# Mutating a nanobody against ribosomal protein uL29

The target is large ribosomal subunit protein uL29: MTILHPSEIRDMTPAEREAELEELETELLNSKAVQAAGGAPEDPGRIKEIRRAIARIKTIQREEGDLE

The starting binder is a nanobody, numbered sequentially along its chain: QVQLQESGGGLVQSGGSLRLSCAASRNISSFRSMGWYRQAPGNQRELVASIWSSGRTVYVDSVKGRFTISRDIAENTVYLQMNSLNPEDTAVYYCKGRDYEGYVSRSYWGKGTQVTVSS

Predicted structure:
């Protein structure tokens, strides 16, 4: 299961890719903070898909030249 | 089956203002992001503004300081306030929504509303 296919990421503008990346990284960071505080554990499948989506966005940012 | 309906377009003189509305058939808090895109004749559809579920916003440089995206969850509506309009803003404006249903990403588009800015 894949929450962001490469084709969807390629259809984004550079600004949209940066925003999505920041949102996903924030979501991942918040999940870790909740677990460290003893809260309910996050769905491991969700966490895995977030990490994969982050990696895909970073790869496509490099391919498309979004970063200098 | 999600439907997005744009309204508020029309003819306006240069320097004027318009507010576009995008009414959704579903709770807009369920969208990952919503946004406005525009397409002038002969051009590709381009981003104007987007708003994420967190409240984070993104604008194309040409509209920063002039356009404001916002949302009203109670009304299930996303707005684009367009100030200081110029003829280069003339385009069909489309509303877009994105969500993740389960782990499947989906995008939804409205039919568009015409904005024409006269000199």
């Amino acid at each position: 299961m894949t929450i962001l296919h490469p084709s969807e990421i390629r259809d984004m503008t550079p600004a949209e890719r940066e925003a999505e990346l920041e949102e996903l990284e924030t979501e991942l960071l918040n999940s870790k903070a909740v677990q460290a505080a003893g809260g309910a554990p996050e769905d491991p499948g969700r966490i895995k898909e977030i990490r994969r989506a982050i990696a895909r966005i970073k790869t496509i940012q490099r391919e498309e030249g979004d970063l200098e | 089956q999600v439907q997005l309906q744009e309204s508020g377009g029309g003819l306006v003189q240069s320097g004027g203002s318009l507010r576009l509305s995008c009414a959704a058939s579903r709770n807009i808090s369920s969208f990952r992001s919503m946004g406005w895109y525009r397409q002038a004749p002969g051009n590709q559809r381009e981003l104007v503004a987007s708003i994420w579920s967190s409240g984070r916003t993104v604008y194309v440089d040409s509209v920063k300081g002039r356009f404001t995206i916002s949302r009203d969850i109670a009304e299930n509506t996303v707005y684009l306030q367009m100030n200081s309009l110029n003829p280069e803003d003339t385009a069909v404006y489309y509303c877009k929504g994105r969500d993740y249903e389960g782990y499947v990403s989906r995008s939804y588009w409205g039919k568009g509303t015409q904005v024409t800015v006269s000199s």

Every structure and binding outcome here is a computed prediction, with no affinity measurement behind it.

1. The first round makes R32E in CDR1 and V58I in CDR2 of the nanobody, and the calculation disfavors the pair. In the starting design, binder R32 forms salt bridges with target E20 and E27, although it also lies near the like-charged target R46. Binder V58 rests against target A15. The mutant has no reliable pose, so its contacts are unknown. Placing a carboxylate among the target's glutamates plausibly turns attraction into repulsion, but the larger isoleucine may also contribute. The starting design remains the template, meaning the best design so far, on which the next mutations are made.

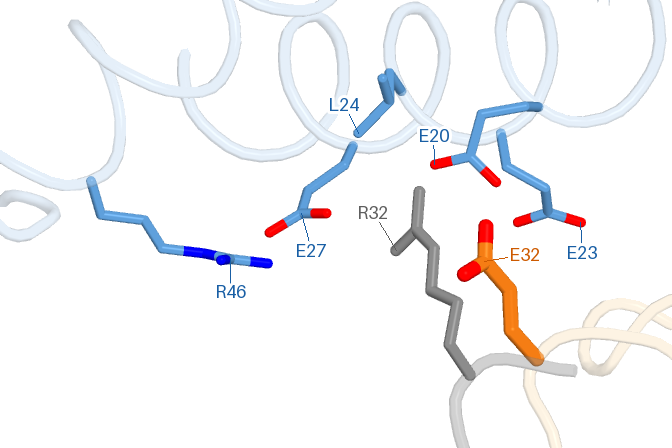
Binder mutation R32E near target E20, E23, E27 and R46, with the old side chain in gray, the new one in orange and the target's residues in blue. Only one of the repeated predictions is pictured each time, with dashes for its possible hydrogen bonds; the text counts only contacts that most of the models share.

2. Y103N, in the binder's CDR3, is predicted to be neutral. The tyrosine lies against target M1, G45, R46 and E49, hydrogen-bonds to D43 and the backbone of R46, and pairs its own backbone with that of I3. Asparagine only leans on target I3. The contacts do not explain why so much can be given up at so little cost, and they caution against judging a residue by how much it touches. The template is unchanged.

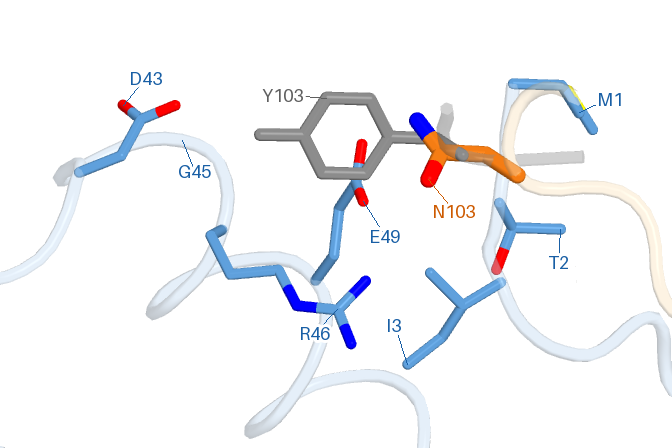
Binder mutation Y103N with target M1, I3, D43, G45, R46 and E49.

3. Y103F and R106Y, both in CDR3, together make no appreciable difference to the calculation. Phenylalanine keeps the ring of binder Y103 but lacks its hydrogen-bonding hydroxyl, while binder R106 has no consistent contact with the target to lose. The mutant's placement on the target is uncertain, so we cannot say whether the ring stays put or the new tyrosine finds a partner. Neither mutation is kept.

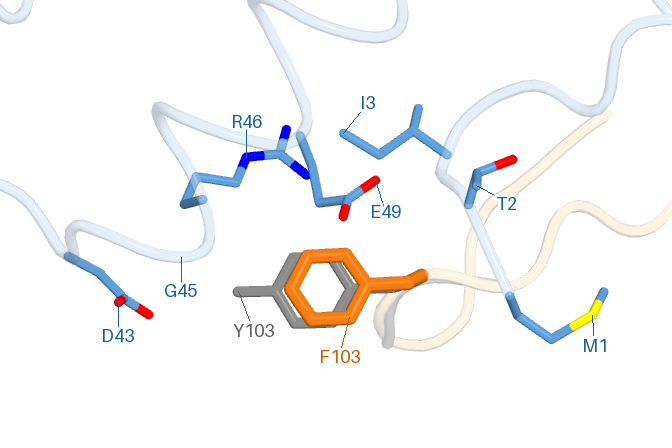
Binder mutation Y103F with target M1, I3, D43, G45, R46 and E49.

4. The CDR3 mutation S105R is predicted to be deleterious. In the template, the small serine hydrogen-bonds to E8, on a target helix. An arginine might seem a natural partner for that glutamate, yet no dependable pose emerges for the mutant. One reading is that a site within reach of serine leaves too little room for so long a side chain, since opposite charges help only when the geometry lets them meet. The binder keeps S105.

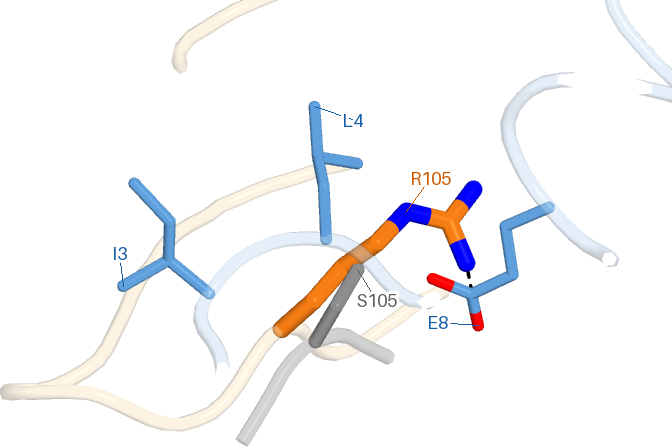
Binder mutation S105R beside target I3, L4 and E8.

5. W52K, in CDR2, is disfavored by the calculation. The binder's tryptophan spreads across E16, A19 and E23 on one face of a target helix and hydrogen-bonds to E20. With lysine, the complex cannot be modelled with confidence. Even an acidic helix offers nonpolar surface, here an alanine and the methylene groups of the glutamates. A broad, rigid ring probably covers that surface better than a flexible lysine can, despite the lysine's complementary charge. W52 stays in the template.

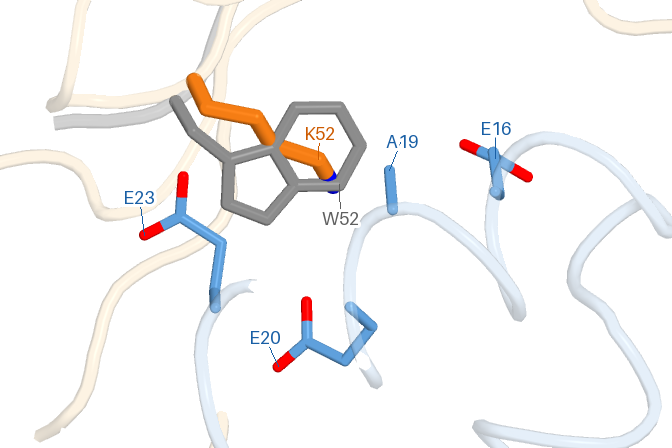
Binder mutation W52K with target E16, A19, E20 and E23.

6. S54L, also in CDR2, is strongly favored by the calculation. The serine only hydrogen-bonds to target E23. Leucine settles against target E22, E23 and T26, and its backbone supplies a hydrogen bond to E23. That same glutamate also gains a salt bridge with binder R32 and a hydrogen bond from the backbone of binder S53. Because the mutation is made alone, the gain belongs to it. The likely reason is that leucine extends the covered surface along the helix while leaving the carboxylate of E23 with polar partners. The S54L design becomes the template.

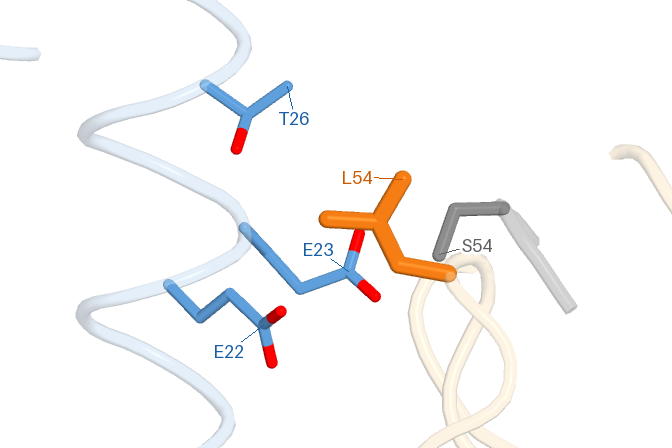
Binder mutation S54L beside target E22, E23 and T26.

7. R32Y in CDR1 and Y103M in CDR3 are together predicted to be strongly deleterious. Binder R32 now has salt bridges to target E20, E23 and E27, and tyrosine trades them for contact with E23 and L24 and a hydrogen bond to E27. Methionine at binder position 103 touches target I3, R46 and E49, but makes none of the old tyrosine's hydrogen bonds. Since round 2 gives up those bonds without evident cost, suspicion leans toward the bulky ring at position 32, though neither mutation is tested alone. Both are dropped.

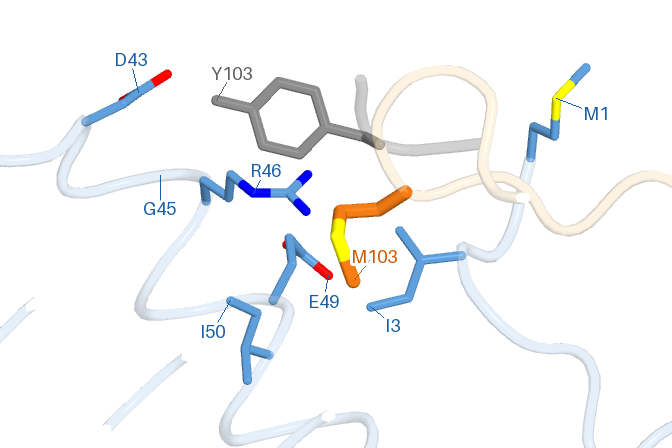
Binder mutation Y103M with target M1, I3, D43, R46 and E49.

8. This round combines W52Y and R56W in CDR2, and the calculation strongly disfavors the result. In the template, binder W52 covers target E16, A19, E20 and E23, while binder R56 lies along E18 and A19 and ends in a salt bridge with E22. The mutant yields no trustworthy pose. Tyrosine offers a smaller ring at 52, and tryptophan at 56 adds bulk while removing the charge, so either could upset the fit against the helix. The template stands.

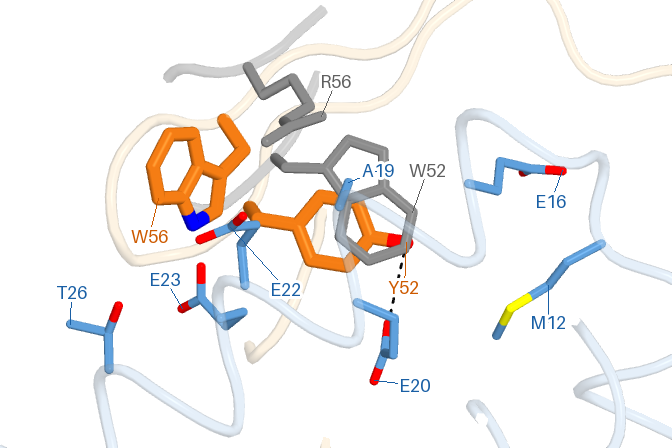
Binder mutations W52Y and R56W with target E16, A19, E20, E22 and E23.

9. Y100H and Y103N, both in CDR3, are predicted to be beneficial as a pair. Binder H100 keeps the tyrosine's contact with I3 and L4 in the target's N-terminal loop, loses the hydrogen bond to target E20, and gains one from its backbone to target R46. Binder N103 gives up the tyrosine's wide footprint and now rests against R46 and hydrogen-bonds to it. Meanwhile, binder G102 loses its backbone hydrogen bond to R46. The smaller polar side chains may let the loop sit more comfortably around this arginine. Y103N alone is neutral on the earlier template, which hints that the histidine or the combination matters. Both mutations join S54L in the template.

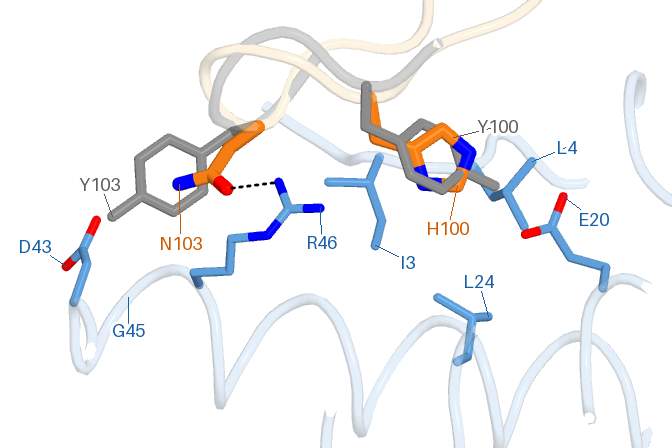
Binder mutations Y100H and Y103N with target I3, L4, E20, D43 and R46.

10. The calculation strongly disfavors the CDR2 pair R56M and V58F. Methionine cannot reproduce the salt bridge from binder R56 to target E22, and phenylalanine is much larger than binder V58, which fits against target A15 and E16. Lost charge pairing and crowding are both reasonable explanations, but with no reliable model of the mutant complex they remain inferences. Neither mutation goes forward.

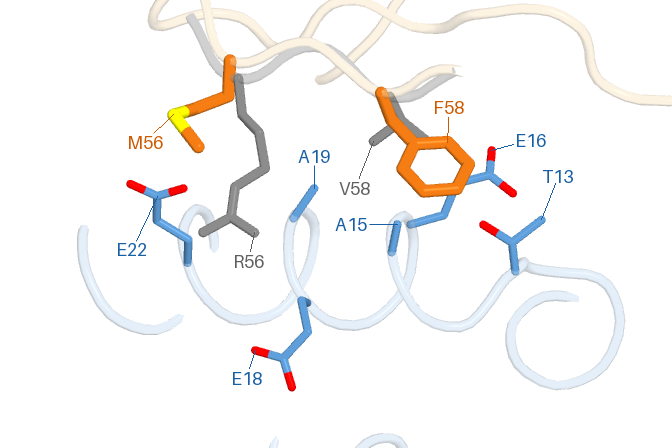
Binder mutations R56M and V58F, laid onto the template's pose, with target A15, E16, E18, A19 and E22.

11. S50A with V58E, again in CDR2, is predicted to be highly deleterious. Binder S50 only grazes target E16, so alanine appears to remove little. Glutamate at binder position 58, however, brings a negative charge to the spot where valine meets target A15 and E16. Repulsion from E16 seems the likelier cause, although the mutant has no settled pose and the loss of the serine hydroxyl cannot be ruled out. The template keeps S50 and V58.

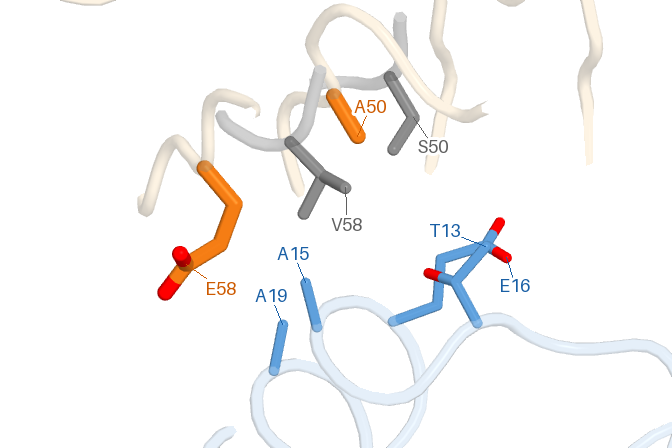
Binder mutations S50A and V58E with target T13, A15, E16 and A19.

12. L54H and V58I, made together in CDR2, are strongly disfavored by the calculation. Histidine touches and hydrogen-bonds to target E23 but loses the leucine's contact with E22 and T26. Isoleucine meets target A15 and E16, as valine does. Elsewhere, binder R32 loses its contact and salt bridge with target E23, and binder N103 no longer rests on target R46. New contacts, from binder L47, S53 and G102 to target T13, E23 and R46 respectively, evidently do not compensate. Together with round 6, this suggests that nonpolar coverage matters more at position 54 than a polar side chain does, though V58I also appears in the disfavored pair of round 1. The template is retained.

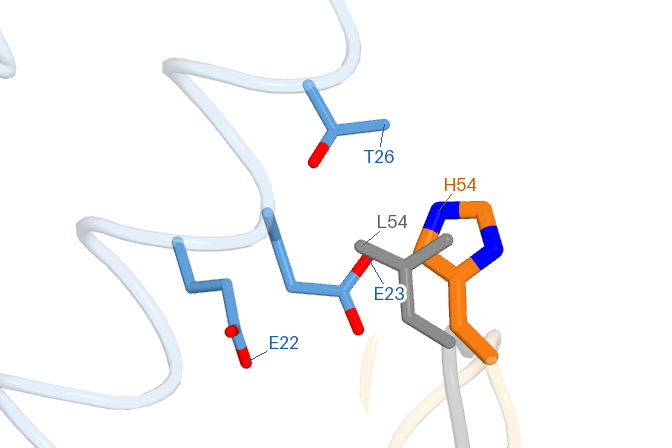
Binder mutation L54H beside target E22, E23 and T26.

13. R32V in CDR1 and V104E in CDR3 are jointly favored by the calculation. Binder V32 stays against target E23, giving up the salt bridges to E20, E23 and E27 but also removing a positive charge near target R46. Binder E104 touches target M1, as the valine before it does. Hydrogen bonds also appear from binder S50 to target E16 and from binder H100 to target E20. A small neutral residue at 32 may relieve repulsion without the negative charge tried in round 1 or the bulky ring tried in round 7. The credit cannot be divided between the mutations, and both enter the template.

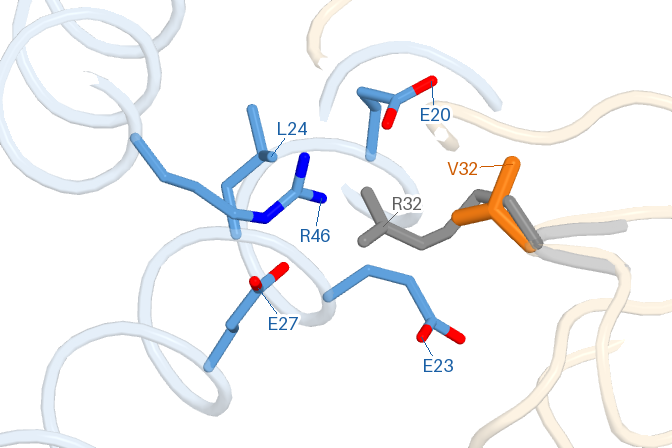
Binder mutation R32V with target E20, E23, L24, E27 and R46.

14. The CDR3 mutations N103I and S105N are predicted to be deleterious. Isoleucine contacts target M1, R46 and E49 and makes a backbone hydrogen bond with I3, but loses the asparagine's hydrogen bond to R46. Binder N105 keeps the serine's hydrogen bond to target E8, presses against L4 and E8, and shifts the backbone pairing from target T2 to I3. Binder G102 regains its backbone bond to target R46, while binder S50 loses its bond to target E16. The lost hydrogen bonds or the shifted pairing may outweigh the added packing, but the contacts give no clear answer. The template does not change.

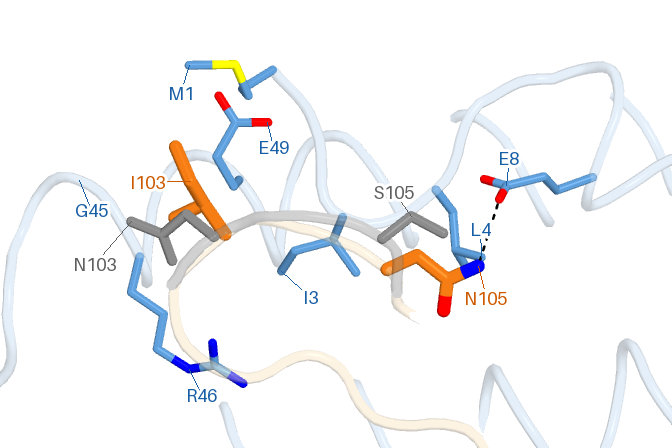
Binder mutations N103I and S105N with target M1, I3, L4, E8, R46 and E49.

15. Pairing R56K with V58Y in CDR2 is strongly disfavored by the calculation. Lysine preserves the charge that binder R56 presents to target E22, but it is shorter and lacks the flat guanidinium group. Tyrosine puts a large ring where binder V58 meets target A15 and E16. As in round 10, an aromatic residue at 58 coincides with an uncertain pose, which would fit crowding, though both rounds also replace R56. The pair is discarded.

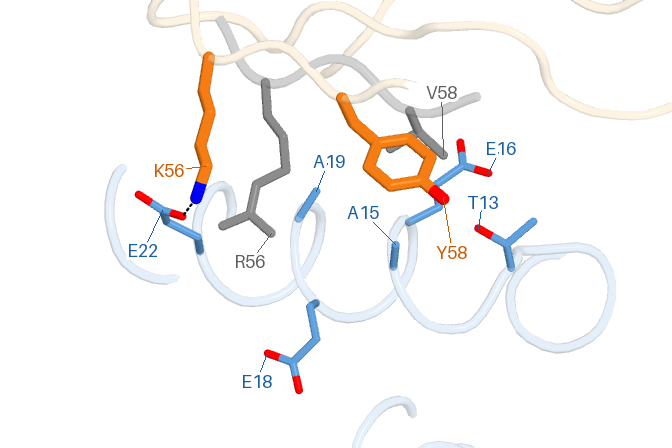
Binder mutations R56K and V58Y with target A15, E16, E18, A19 and E22.

16. W52Y and R56K, both in CDR2, are predicted to be strongly deleterious. Binder Y52 still reaches target A19 and E23, but no longer E16 or E20. Binder K56 touches only target A19, losing both the contact with E18 and the salt bridge to E22. The hydrogen bonds from binder S50 to target E16 and from binder H100 to target E20 also disappear, although H100 gains contacts with target L24 and R46, and binder S53 a hydrogen bond to target E23. Keeping an aromatic ring and a positive charge is apparently not enough where size and reach matter. Neither mutation is adopted.

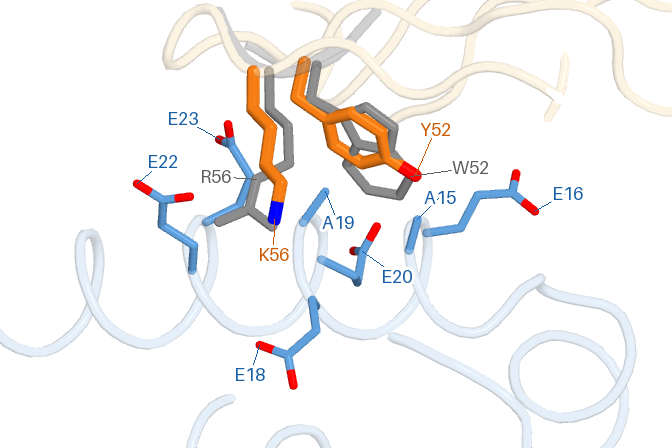
Binder mutations W52Y and R56K with target E16, E18, A19, E20, E22 and E23.

The best design overall is the template from round 13, which carries R32V, S54L, Y100H, Y103N and V104E. The calculation strongly favors it over the starting nanobody, and its interface is modelled with confidence.

Its sequence is: QVQLQESGGGLVQSGGSLRLSCAASRNISSFVSMGWYRQAPGNQRELVASIWSLGRTVYVDSVKGRFTISRDIAENTVYLQMNSLNPEDTAVYYCKGRDHEGNESRSYWGKGTQVTVSS

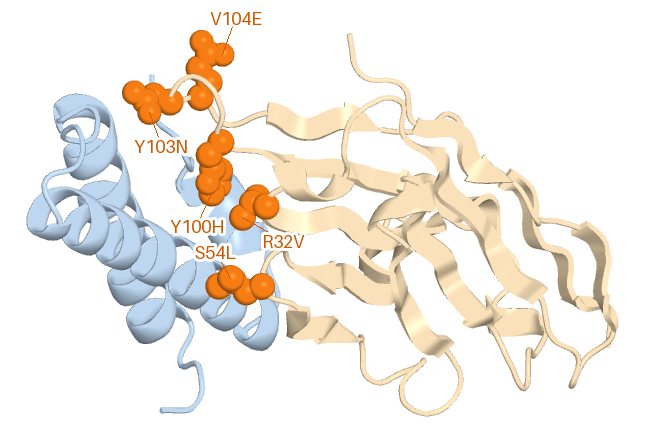
The whole final complex, with the target in pale blue, the binder in pale orange and the side chains that differ from the start as orange spheres.

Against this target, the predictions favor a CDR2 that fits closely along the acidic helix from A15 to T26. On the binder, that means a broad tryptophan at 52, a nonpolar leucine at 54, an arginine at 56 that reaches target E22, and a compact valine at 58. Leucine 54 is the only gain traced to a single mutation. Around this core, polar groups meet the target's glutamates: binder S50 pairs with E16, the backbone of binder S53 and L54 with E23, and binder R98 and H100 with E20.

Where CDR3 meets the target's N-terminal residues and R46, the predictions favor modestly sized polar side chains, with histidine at 100 alongside asparagine at 103, and serine at 105 facing target E8. A small neutral valine at binder position 32 is favored in company with glutamate at 104.

The calculations argue against adding positive charge merely because the target is acidic, as W52K and S105R show. With less certainty, because these mutations come in pairs, they also argue against glutamate or tyrosine at binder position 32, a smaller ring at 52, histidine at 54, replacing the arginine at 56, larger or acidic residues at 58, and methionine or isoleucine at 103. Overall, they favor side chains whose shape suits the site over those that simply add charge or touch more of the target.